# Tuning a helical minibinder against a blue copper domain protein

The target, a blue (type 1) copper domain-containing protein from an Actinomycetes bacterium: MRRNLVAIALAASLLGSLAAQPAEAAVVIKGVSTTAGFKWKPHAVSVAKGTKVVWKAVTGTHTVTAWKGRWSKSTTIRQGTSTSFIFRRIGIYRFRCLFHSTLVSGVCRGMCGRVTVG

The starting design, a 90-residue minibinder: DEIEELEWILEEIFYDLLANPGKASPASLAELARAFAAFVRGRSEVAARILERVYRREPERLRHLRPYMEEYEERRRRLRRLRAARRAAQ

Predicted structure:
Amino acid sequence: MRRNLVAIALAASLLGSLAAQPAEAAVVIKGVSTTAGFKWKPHAVSVAKGTKVVWKAVTGTHTVTAWKGRWSKSTTIRQGTSTSFIFRRIGIYRFRCLFHSTLVSGVCRGMCGRVTVG
Amino acid sequence: DEIEELEWILEEIFYDLLANPGKASPASLAELARAFAAFVRGRSEVAARILERVYRREPERLRHLRPYMEEYEERRRRLRRLRAARRAAQ
Repeated sequence: MRRNLVAIALAASLLGSLAAQPAEAAVVIKGVSTTAGFKWKPHAVSVAKGTKVVWKAVTGTHTVTAWKGRWSKSTTIRQGTSTSFIFRRIGIYRFRCLFHSTLVSGVCRGMCGRVTVG
Repeated sequence: DEIEELEWILEEIFYDLLANPGKASPASLAELARAFAAFVRGRSEVAARILERVYRREPERLRHLRPYMEEYEERRRRLRRLRAARRAAQ
């Protein structure tokens, strides 16, 4: 339910408000320590074309590393710092921290995330 | 939190199937489309049940999903353990 409504709401908001709203409102993803290890919070977001996404290292040192094609980024962020990317094309963009995740046969385990641009 | 992780893995499975549907039989694709529709409507357990049934029927045609299915099962077992521990602490 929530995931469906978010995707629909983003598409509807873009169509209904294209004349009135800035296209590039930032969305923040935080790298944090949890009882299950380091995680991205939120680890999945749905955004409109032209949205700037900001990754903040709240705790620990991480990378924001693209994987599984379609885009390129690999940036180290130390605690208290951030990096960003502007998503201009519709698609699914996956990222992970190289220090706190593993890829097993195309499945990301650990500190993994996803941006869906619609 | 563990519910969010189950949702994430299911979403990864469905996005992979959308990108690479060509190995499943036509009947299985129809069932997977219904599973995805259920998932989009928030009925994740229904979607997972259909997905598991189709996977068990055609595991070789869907072998690229094996790591995802294993991860999903591990997370589901973890959620059951957490719920059991919470009940025992009541």

The site lies mostly on the target's strands and is rich in positive charge, including Lys41, Lys68, Arg94, Arg109 and Arg114. Among these residues sit His43 and the hydrophobic Ile92 and Val107. The binder meets this surface with its first and fourth helices.

All structures and binding effects described here are computational predictions, and none has been measured. Each trial makes one or more substitutions in the binder and compares the variant with the template, the best design up to that point.

## Trial 1: Glu11→Gln

What happens when Glu11, in the binder's first helix, becomes glutamine?

Result: The variant is a poorer predicted binder, and the starting design stays the template. Glu11 lies against target Arg114 and forms a salt bridge with it. Glutamine has nearly the same shape but no charge, which suggests that the charge matters. The variant cannot be placed reliably on the target, so its contacts are unknown.

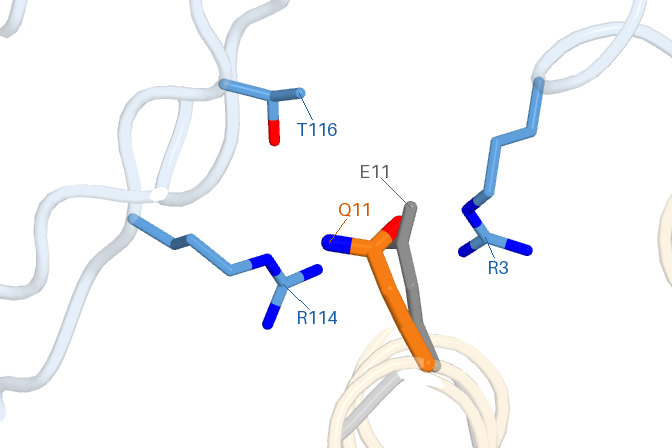
Glu11→Gln, overlaid on the template's pose near target Arg3, Arg114 and Thr116, with the old side chain gray, the new one orange and target residues blue. The close-ups each come from a single predicted structure, whose polar contacts are dashed; only those that persist from model to model count as bonds in the text.

## Trial 2: Ala19→Glu and Phe39→Val

How does the design respond to Ala19→Glu in the first helix together with Phe39→Val in the second?

Result: Predicted affinity is higher, and both substitutions enter the template. Ala19 has no consistent contact, whereas Glu19 reaches target Arg70 and Arg94 with salt bridges and rests against Ile92. Phe39 only grazes target Arg3, and Val39 makes no lasting contact. An added acid suits this basic patch, but the pose also shifts, and neither substitution can be credited separately.

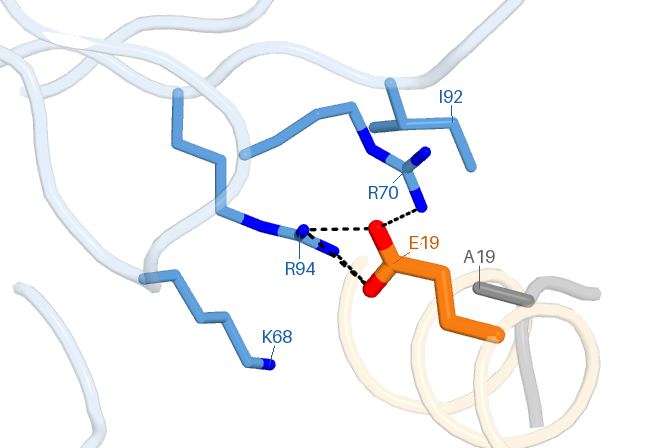
Ala19→Glu near target Lys68, Arg70, Ile92 and Arg94, with the old binder overlaid on the new pose.

## Trial 3: Arg75→Gln

What does glutamine do in place of Arg75, in the fourth helix?

Result: Predicted binding is stronger, and Gln75 is carried forward. Arg75 puts a positive charge close to target Arg109, while neutral Gln75 just brushes that residue, so relief of repulsion is a likely explanation. The binder also repositions and gains hydrogen bonds from its Glu4 to target His43, from its Glu5 to the backbone of target Gly110, and from its Trp8 to the backbone of target Cys108.

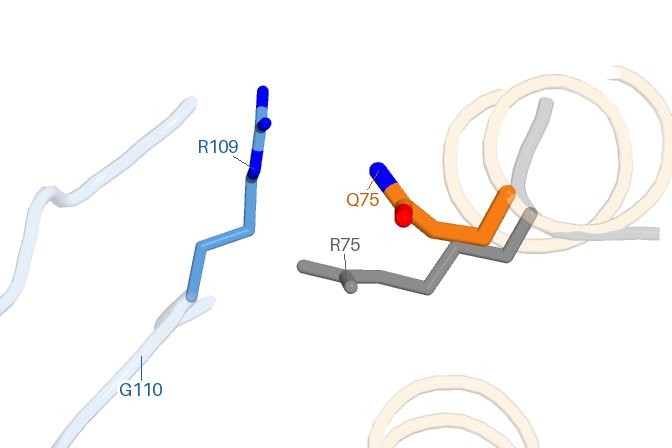
Arg75→Gln beside target Arg109 and Gly110.

## Trial 4: Glu11→Ala and Glu71→Asp

What follows from pairing Glu11→Ala in the first helix with Glu71→Asp in the fourth?

Result: Predicted binding is far weaker, and neither substitution is kept. In this template, Glu11 packs against and hydrogen-bonds to target His43, besides pairing with Arg114. Binder Glu71 lies on target Val107 and pairs with Arg109. Alanine removes an acid, and aspartate shortens the reach of another. No dependable pose emerges, and this trial cannot apportion the loss.

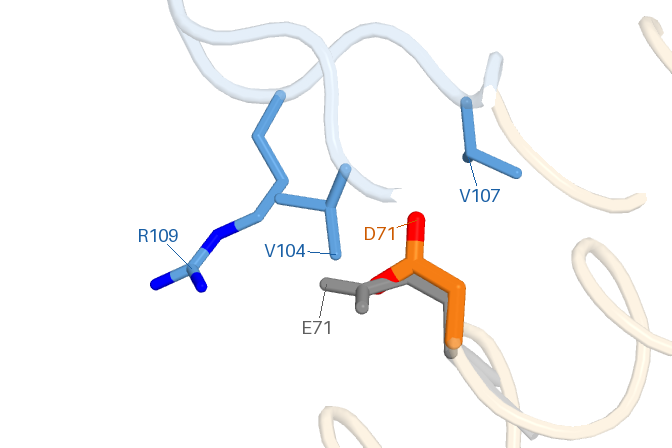
Glu71→Asp, overlaid on the template's pose near target Val104, Val107 and Arg109.

## Trial 5: Tyr15→Asp

How does aspartate compare with Tyr15 in the first helix?

Result: This is a much poorer predicted binder, so the template keeps Tyr15. The tyrosine lies against target Ile92 and Arg114, where a broad ring can cover both a hydrophobic side chain and an arginine. Aspartate matches the site's charge but offers little surface, which may explain the loss. The variant's position on the target is uncertain.

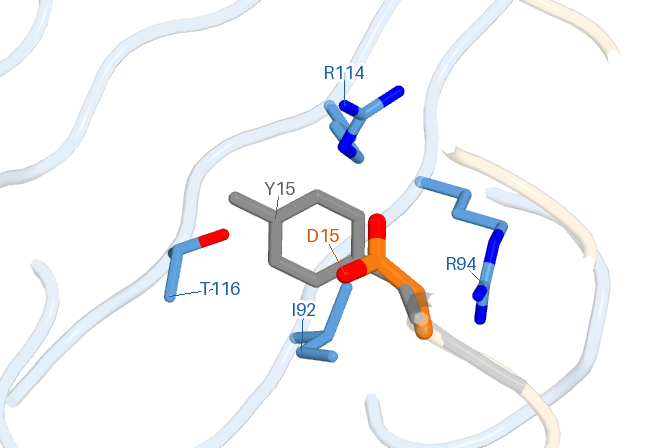
Tyr15→Asp near target Ile92, Arg94, Arg114 and Thr116.

## Trial 6: Glu12→Met

What is the effect of methionine at position 12 of the first helix?

Result: Predicted affinity is much lower, and Glu12 stays. The glutamate packs against target Arg94 and forms salt bridges with Arg94 and Arg114. Methionine could supply packing, but it cannot balance the arginines' charge. That is the probable cause, although there is no reliable pose to inspect.

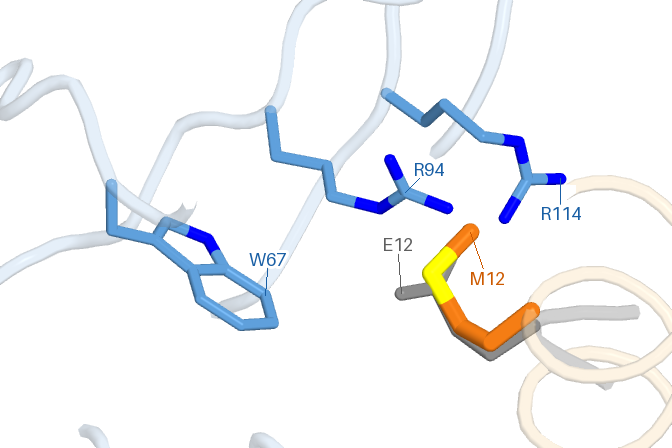
Glu12→Met, overlaid on the template's pose near target Trp67, Arg94 and Arg114.

## Trial 7: Asp16→Tyr and Glu19→Gln

How do Asp16→Tyr and Glu19→Gln, a turn apart in the first helix, act together?

Result: The pair is expected to reduce affinity greatly and is set aside. Binder Asp16 forms a salt bridge with target Lys68, while Glu19 pairs with target Arg70 and Arg94 and touches Ile92. The substitutions remove negative charge facing this basic cluster, and tyrosine adds bulk. Either could be responsible, and the model finds no convincing placement for the variant.

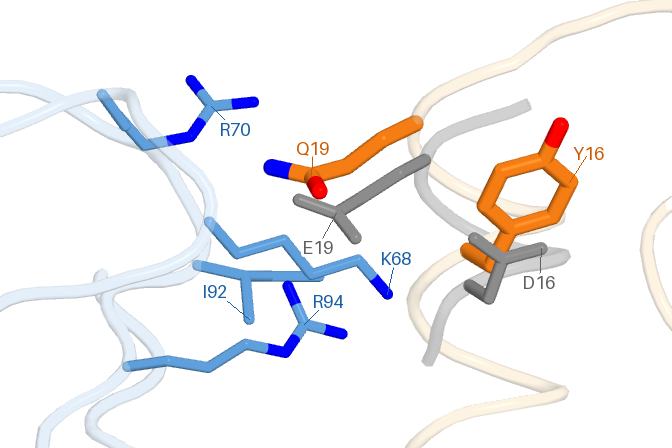
Asp16→Tyr and Glu19→Gln, overlaid on the template's pose near target Lys68, Arg70, Ile92 and Arg94.

## Trial 8: Asp16→Lys

What if binder Asp16 alone changes, this time to lysine?

Result: Predicted binding is sharply reduced, and the template is unchanged. Aspartate's salt bridge with target Lys68 is impossible for lysine, which would bring a like charge to the same spot. Lost attraction and added repulsion are plausible causes, though the variant has no trustworthy pose.

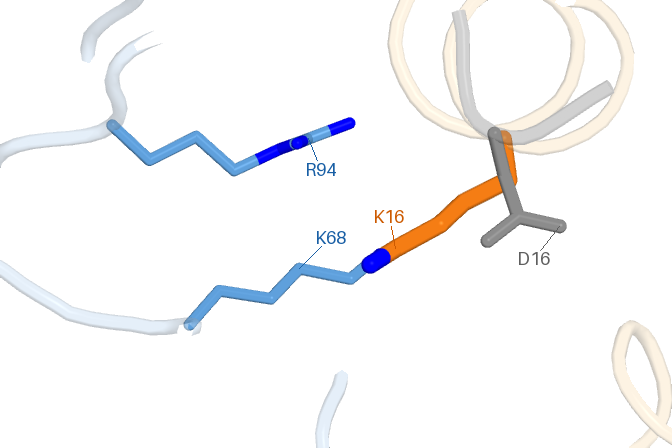
Asp16→Lys, overlaid on the template's pose near target Lys68 and Arg94.

## Trial 9: Glu11→Ala

What does Glu11→Ala do on its own?

Result: The variant is a far poorer predicted binder and is dropped. Alanine can neither hydrogen-bond to target His43 nor pair with Arg114 through its side chain, and the pose becomes uncertain. This substitution is enough to account for the loss in trial 4, leaving the effect of Glu71→Asp unknown. Together with trial 1, it points to a need for an acid here.

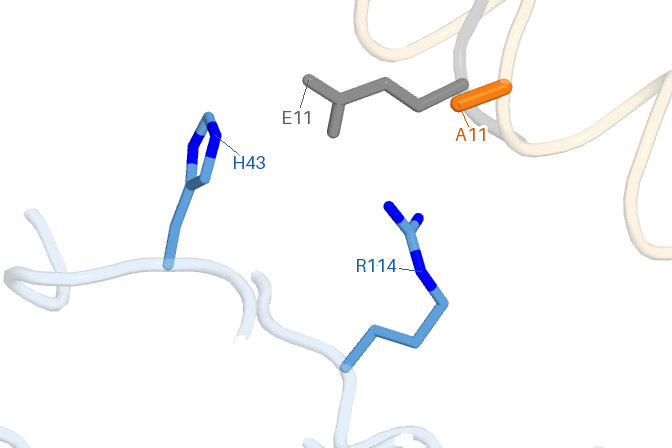
Glu11→Ala beside target His43 and Arg114.

## Trial 10: Val54→Ala

What comes of trimming Val54, in the third helix, to alanine?

Result: Predicted binding is improved, and Ala54 joins the template. Neither residue makes regular contact with the target, so the contacts do not explain the gain. Alanine favors helices more than valine does, and an effect on the binder's own fold is one possibility.

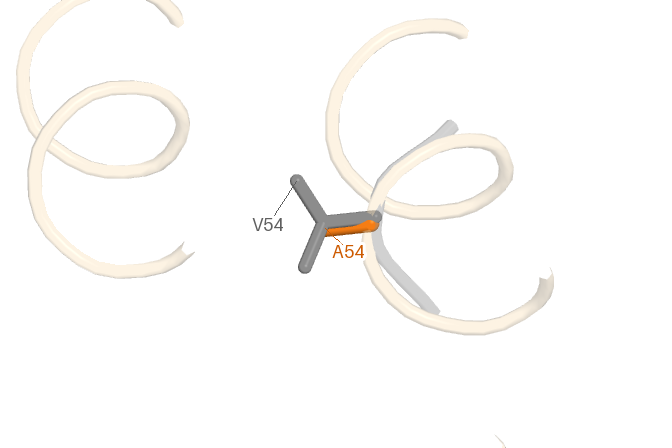
Val54→Ala, with the old binder overlaid on the new pose and no target residue close enough to draw.

## Trial 11: Ser28→Phe

How does the design fare with phenylalanine replacing Ser28 in the second helix?

Result: The variant is a better predicted binder and becomes the template. Position 28 has no consistent target contact before or after. Elsewhere, binder Asp16 regains the salt bridge with target Lys68 seen in earlier designs. The effect appears indirect, and how the ring would produce it is unclear.

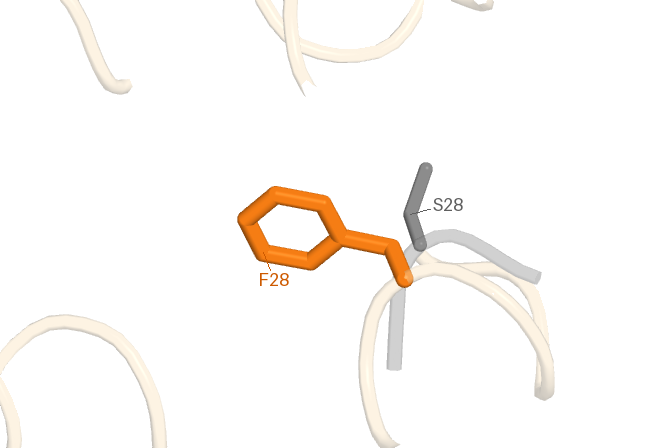
Ser28→Phe, with no target residue close enough to draw.

## Trial 12: Glu4→Leu

What does leucine do at position 4, near the start of the first helix?

Result: Predicted affinity is lower, so Glu4 remains. The glutamate forms a salt bridge with target Lys41 and both packs against and hydrogen-bonds to His43. Leucine keeps only a glancing contact with His43. This end of the site seems to prefer a polar, negatively charged partner to a hydrophobic one.

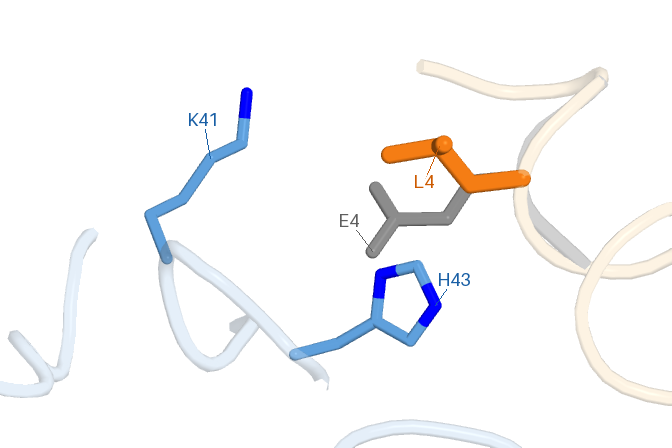
Glu4→Leu near target Lys41 and His43, with the old binder overlaid on the new pose.

## Trial 13: Tyr15→Asp

How does Tyr15→Asp behave now that the template carries Ala54 and Phe28?

Result: Predicted binding is again much weaker, and Tyr15 is retained. This time the contacts can be read: Asp15 still touches target Ile92 and trades the ring's packing on Arg114 for a salt bridge. However, binder Glu11 stops packing against target His43, and binder Asp16 loses its salt bridge with target Lys68. The ring may help seat the whole helix in a way that a charge pair cannot.

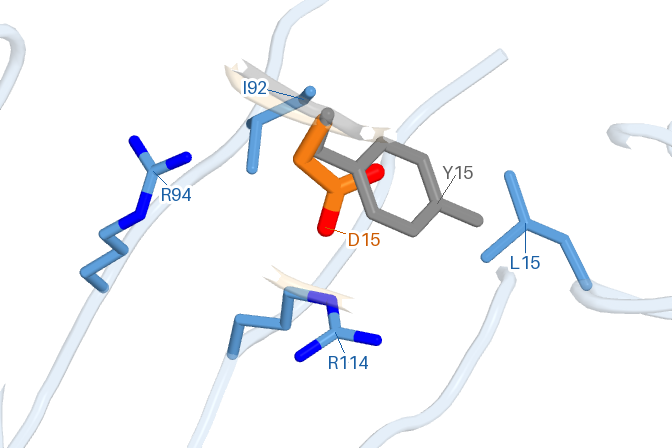
Tyr15→Asp near target Leu15, Ile92, Arg94 and Arg114, with the old binder overlaid on the new pose.

## Trial 14: Glu4→Asp and Asp16→Asn

What is the combined effect of Glu4→Asp and Asp16→Asn in the first helix?

Result: Together they are expected to reduce affinity, and neither is adopted. Asp4 keeps the salt bridge with target Lys41 and the hydrogen bond to His43, and it also pairs with Lys39, but it no longer packs on His43. Asn16 has a hydrogen bond to target Lys68 in place of a salt bridge. Binder Glu5 gains packing against target Arg109. The lost charge at position 16 is a reasonable suspect, but this trial does not isolate it.

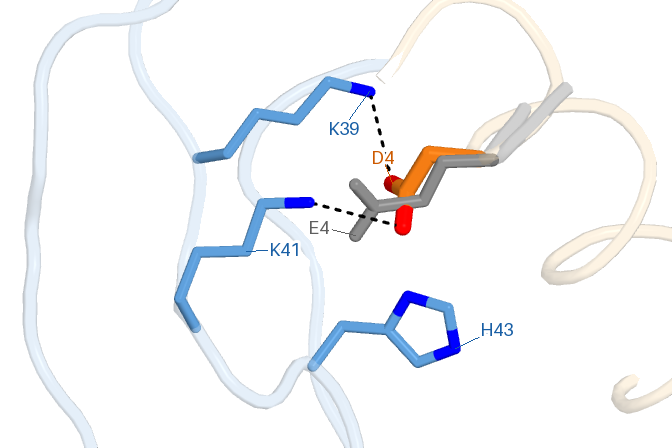
Glu4→Asp near target Lys39, Lys41 and His43, with the old binder overlaid on the new pose.

## Trial 15: Glu5→Asp

What happens when Glu5, in the first helix, is shortened to aspartate?

Result: Predicted binding is essentially unchanged, and the template keeps Glu5. Aspartate preserves the salt bridge with target Lys39 but gives up the hydrogen bond to the Gly110 backbone. Meanwhile, binder Glu71 gains packing against target Arg109. The hydrogen bond appears dispensable in this setting, where the charge is retained.

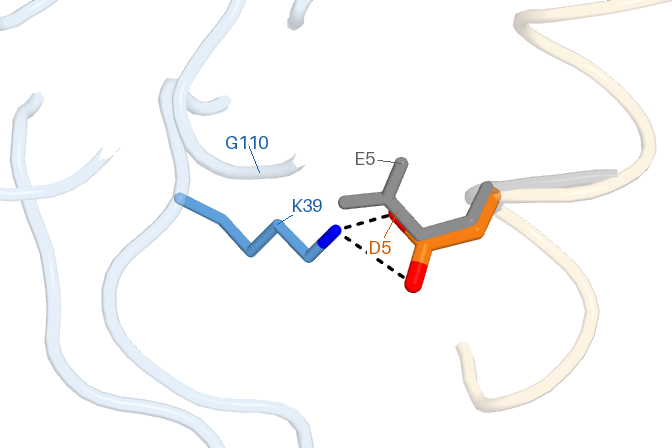
Glu5→Asp near target Lys39 and Gly110, with the old binder overlaid on the new pose.

## Trial 16: Tyr68→Gln

How does glutamine compare with the binder's Tyr68, in the fourth helix?

Result: Predicted affinity is far lower, and Tyr68 stays. The tyrosine rests on target Val107 and hydrogen-bonds to target Lys68, whereas glutamine keeps only the Val107 contact. The pose shifts, costing binder Glu4 and Glu11 their hydrogen bonds to target His43, and Glu11 its packing there. Binder Glu5, Ile9 and Asp16 find new contacts with target Arg109, Val107 and Arg94 respectively, but these apparently do not compensate. The rigid ring and its hydroxyl may help set the binder's orientation.

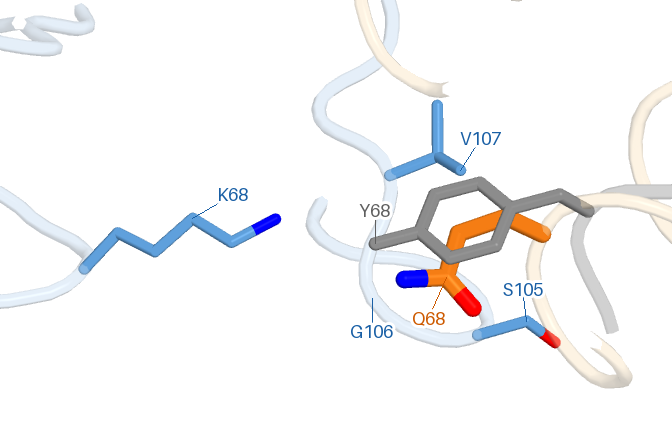
Tyr68→Gln near target Lys68, Ser105, Gly106 and Val107, with the old binder overlaid on the new pose.

## Trial 17: Glu71→Leu

What does leucine bring to position 71 of the fourth helix?

Result: This is a poorer predicted binder, so Glu71 is kept. Leucine extends the packing from target Val107 to Val104 but loses the salt bridge with Arg109. That arginine picks up a salt bridge from binder Glu5 and a hydrogen bond from binder Gln75. Even so, the direct charge pair seems more valuable than the extra hydrophobic contact.

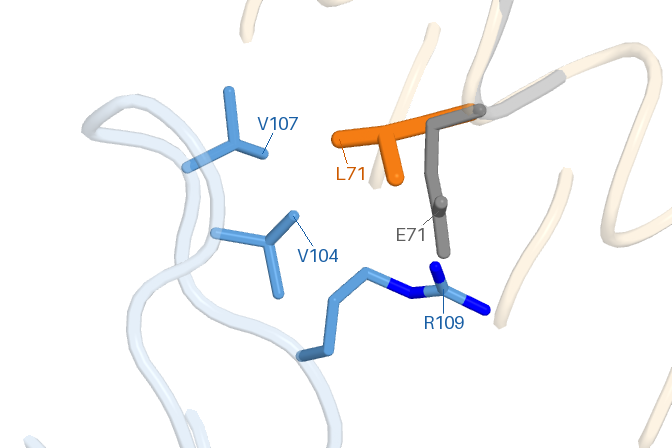
Glu71→Leu near target Val104, Val107 and Arg109, with the old binder overlaid on the new pose.

## Trial 18: Glu12→Arg

What follows when binder Glu12 becomes arginine?

Result: Predicted binding is greatly reduced, and the substitution is discarded. A positive side chain replaces the acid that pairs with target Arg94 and Arg114, and no reliable pose is found. Repulsion may contribute, but neutral methionine also fared badly in trial 6, so the missing negative charge is the explanation that fits both.

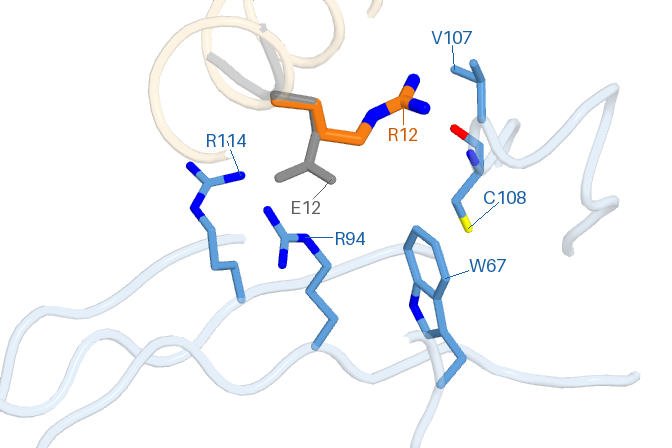
Glu12→Arg, overlaid on the template's pose near target Trp67, Arg94, Val107, Cys108 and Arg114.

## Trial 19: Glu4→Asp

What does Glu4→Asp do by itself?

Result: Predicted affinity is about the same, and the template stands. In a shifted pose, Asp4 keeps the hydrogen bond to target His43, but its packing moves from His43 to Lys39 and its salt bridge from Lys41 to Lys39. Binder Asp1 also comes to rest against target Thr34. Either acid seems to serve here, which suggests that Asp16→Asn drove the loss in trial 14.

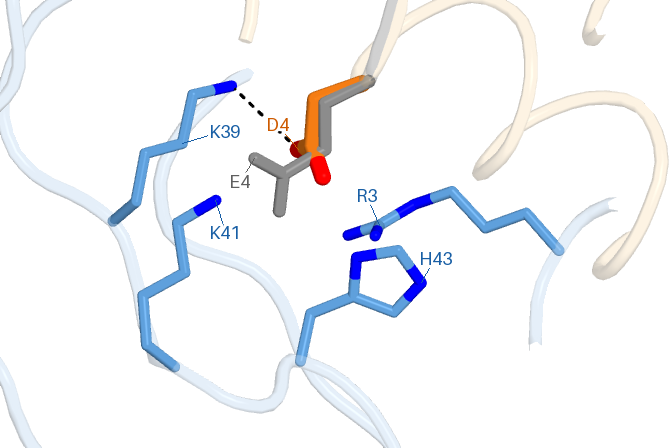
Glu4→Asp near target Arg3, Lys39, Lys41 and His43, with the old binder overlaid on the new pose.

## The final design

The best design is the template from trial 11, carrying Ala19→Glu, Ser28→Phe, Phe39→Val, Val54→Ala and Arg75→Gln. It is a far better predicted binder than the starting design, and its interface is modelled with confidence.

Its sequence: DEIEELEWILEEIFYDLLENPGKASPAFLAELARAFAAVVRGRSEVAARILERAYRREPERLRHLRPYMEEYEEQRRRLRRLRAARRAAQ

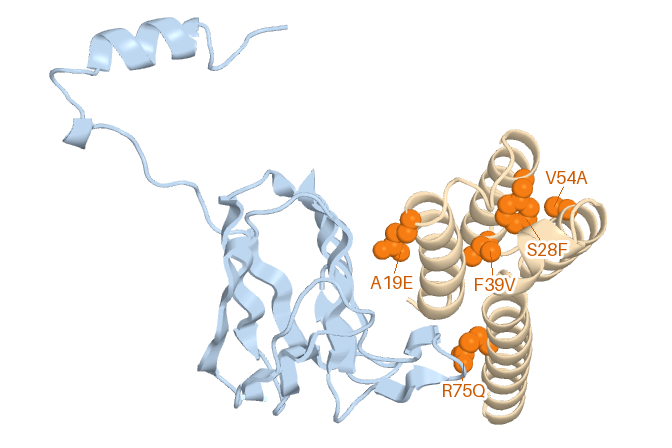
The whole final complex, with the target pale blue, the binder pale orange and side chains that differ from the start shown as orange spheres.

## What this target wants from a binder

The predictions favor an acidic helical face laid along the target's basic surface. Binder Glu11 and Glu12 are central, meeting target His43, Arg94 and Arg114, and every replacement tried for them lowers predicted affinity. They also favor Asp16 opposite target Lys68 and Glu71 opposite target Arg109. At binder positions 4 and 5, either glutamate or aspartate appears acceptable, at least when changed singly. Glu19, which ends up against target Ile92 and Arg94, fits the pattern, although it is never tested alone.

Among these acids, the predictions favor aromatic side chains: binder Tyr15 over target Ile92 and Arg114, and binder Tyr68 on target Val107 with a hydrogen bond to target Lys68. Binder Trp8 lies against target His43 and the stretch from Cys112 to Arg114, but it is never substituted, so its importance is inferred from contacts only.

The changes to avoid, on these predictions, are positive charge at binder positions 12, 16 and 75, neutral replacements for the interface acids, and smaller polar residues in place of the interface tyrosines. Away from the target, Phe28 and Ala54 improve predicted binding for reasons the contacts leave open, so they may be specific to this scaffold.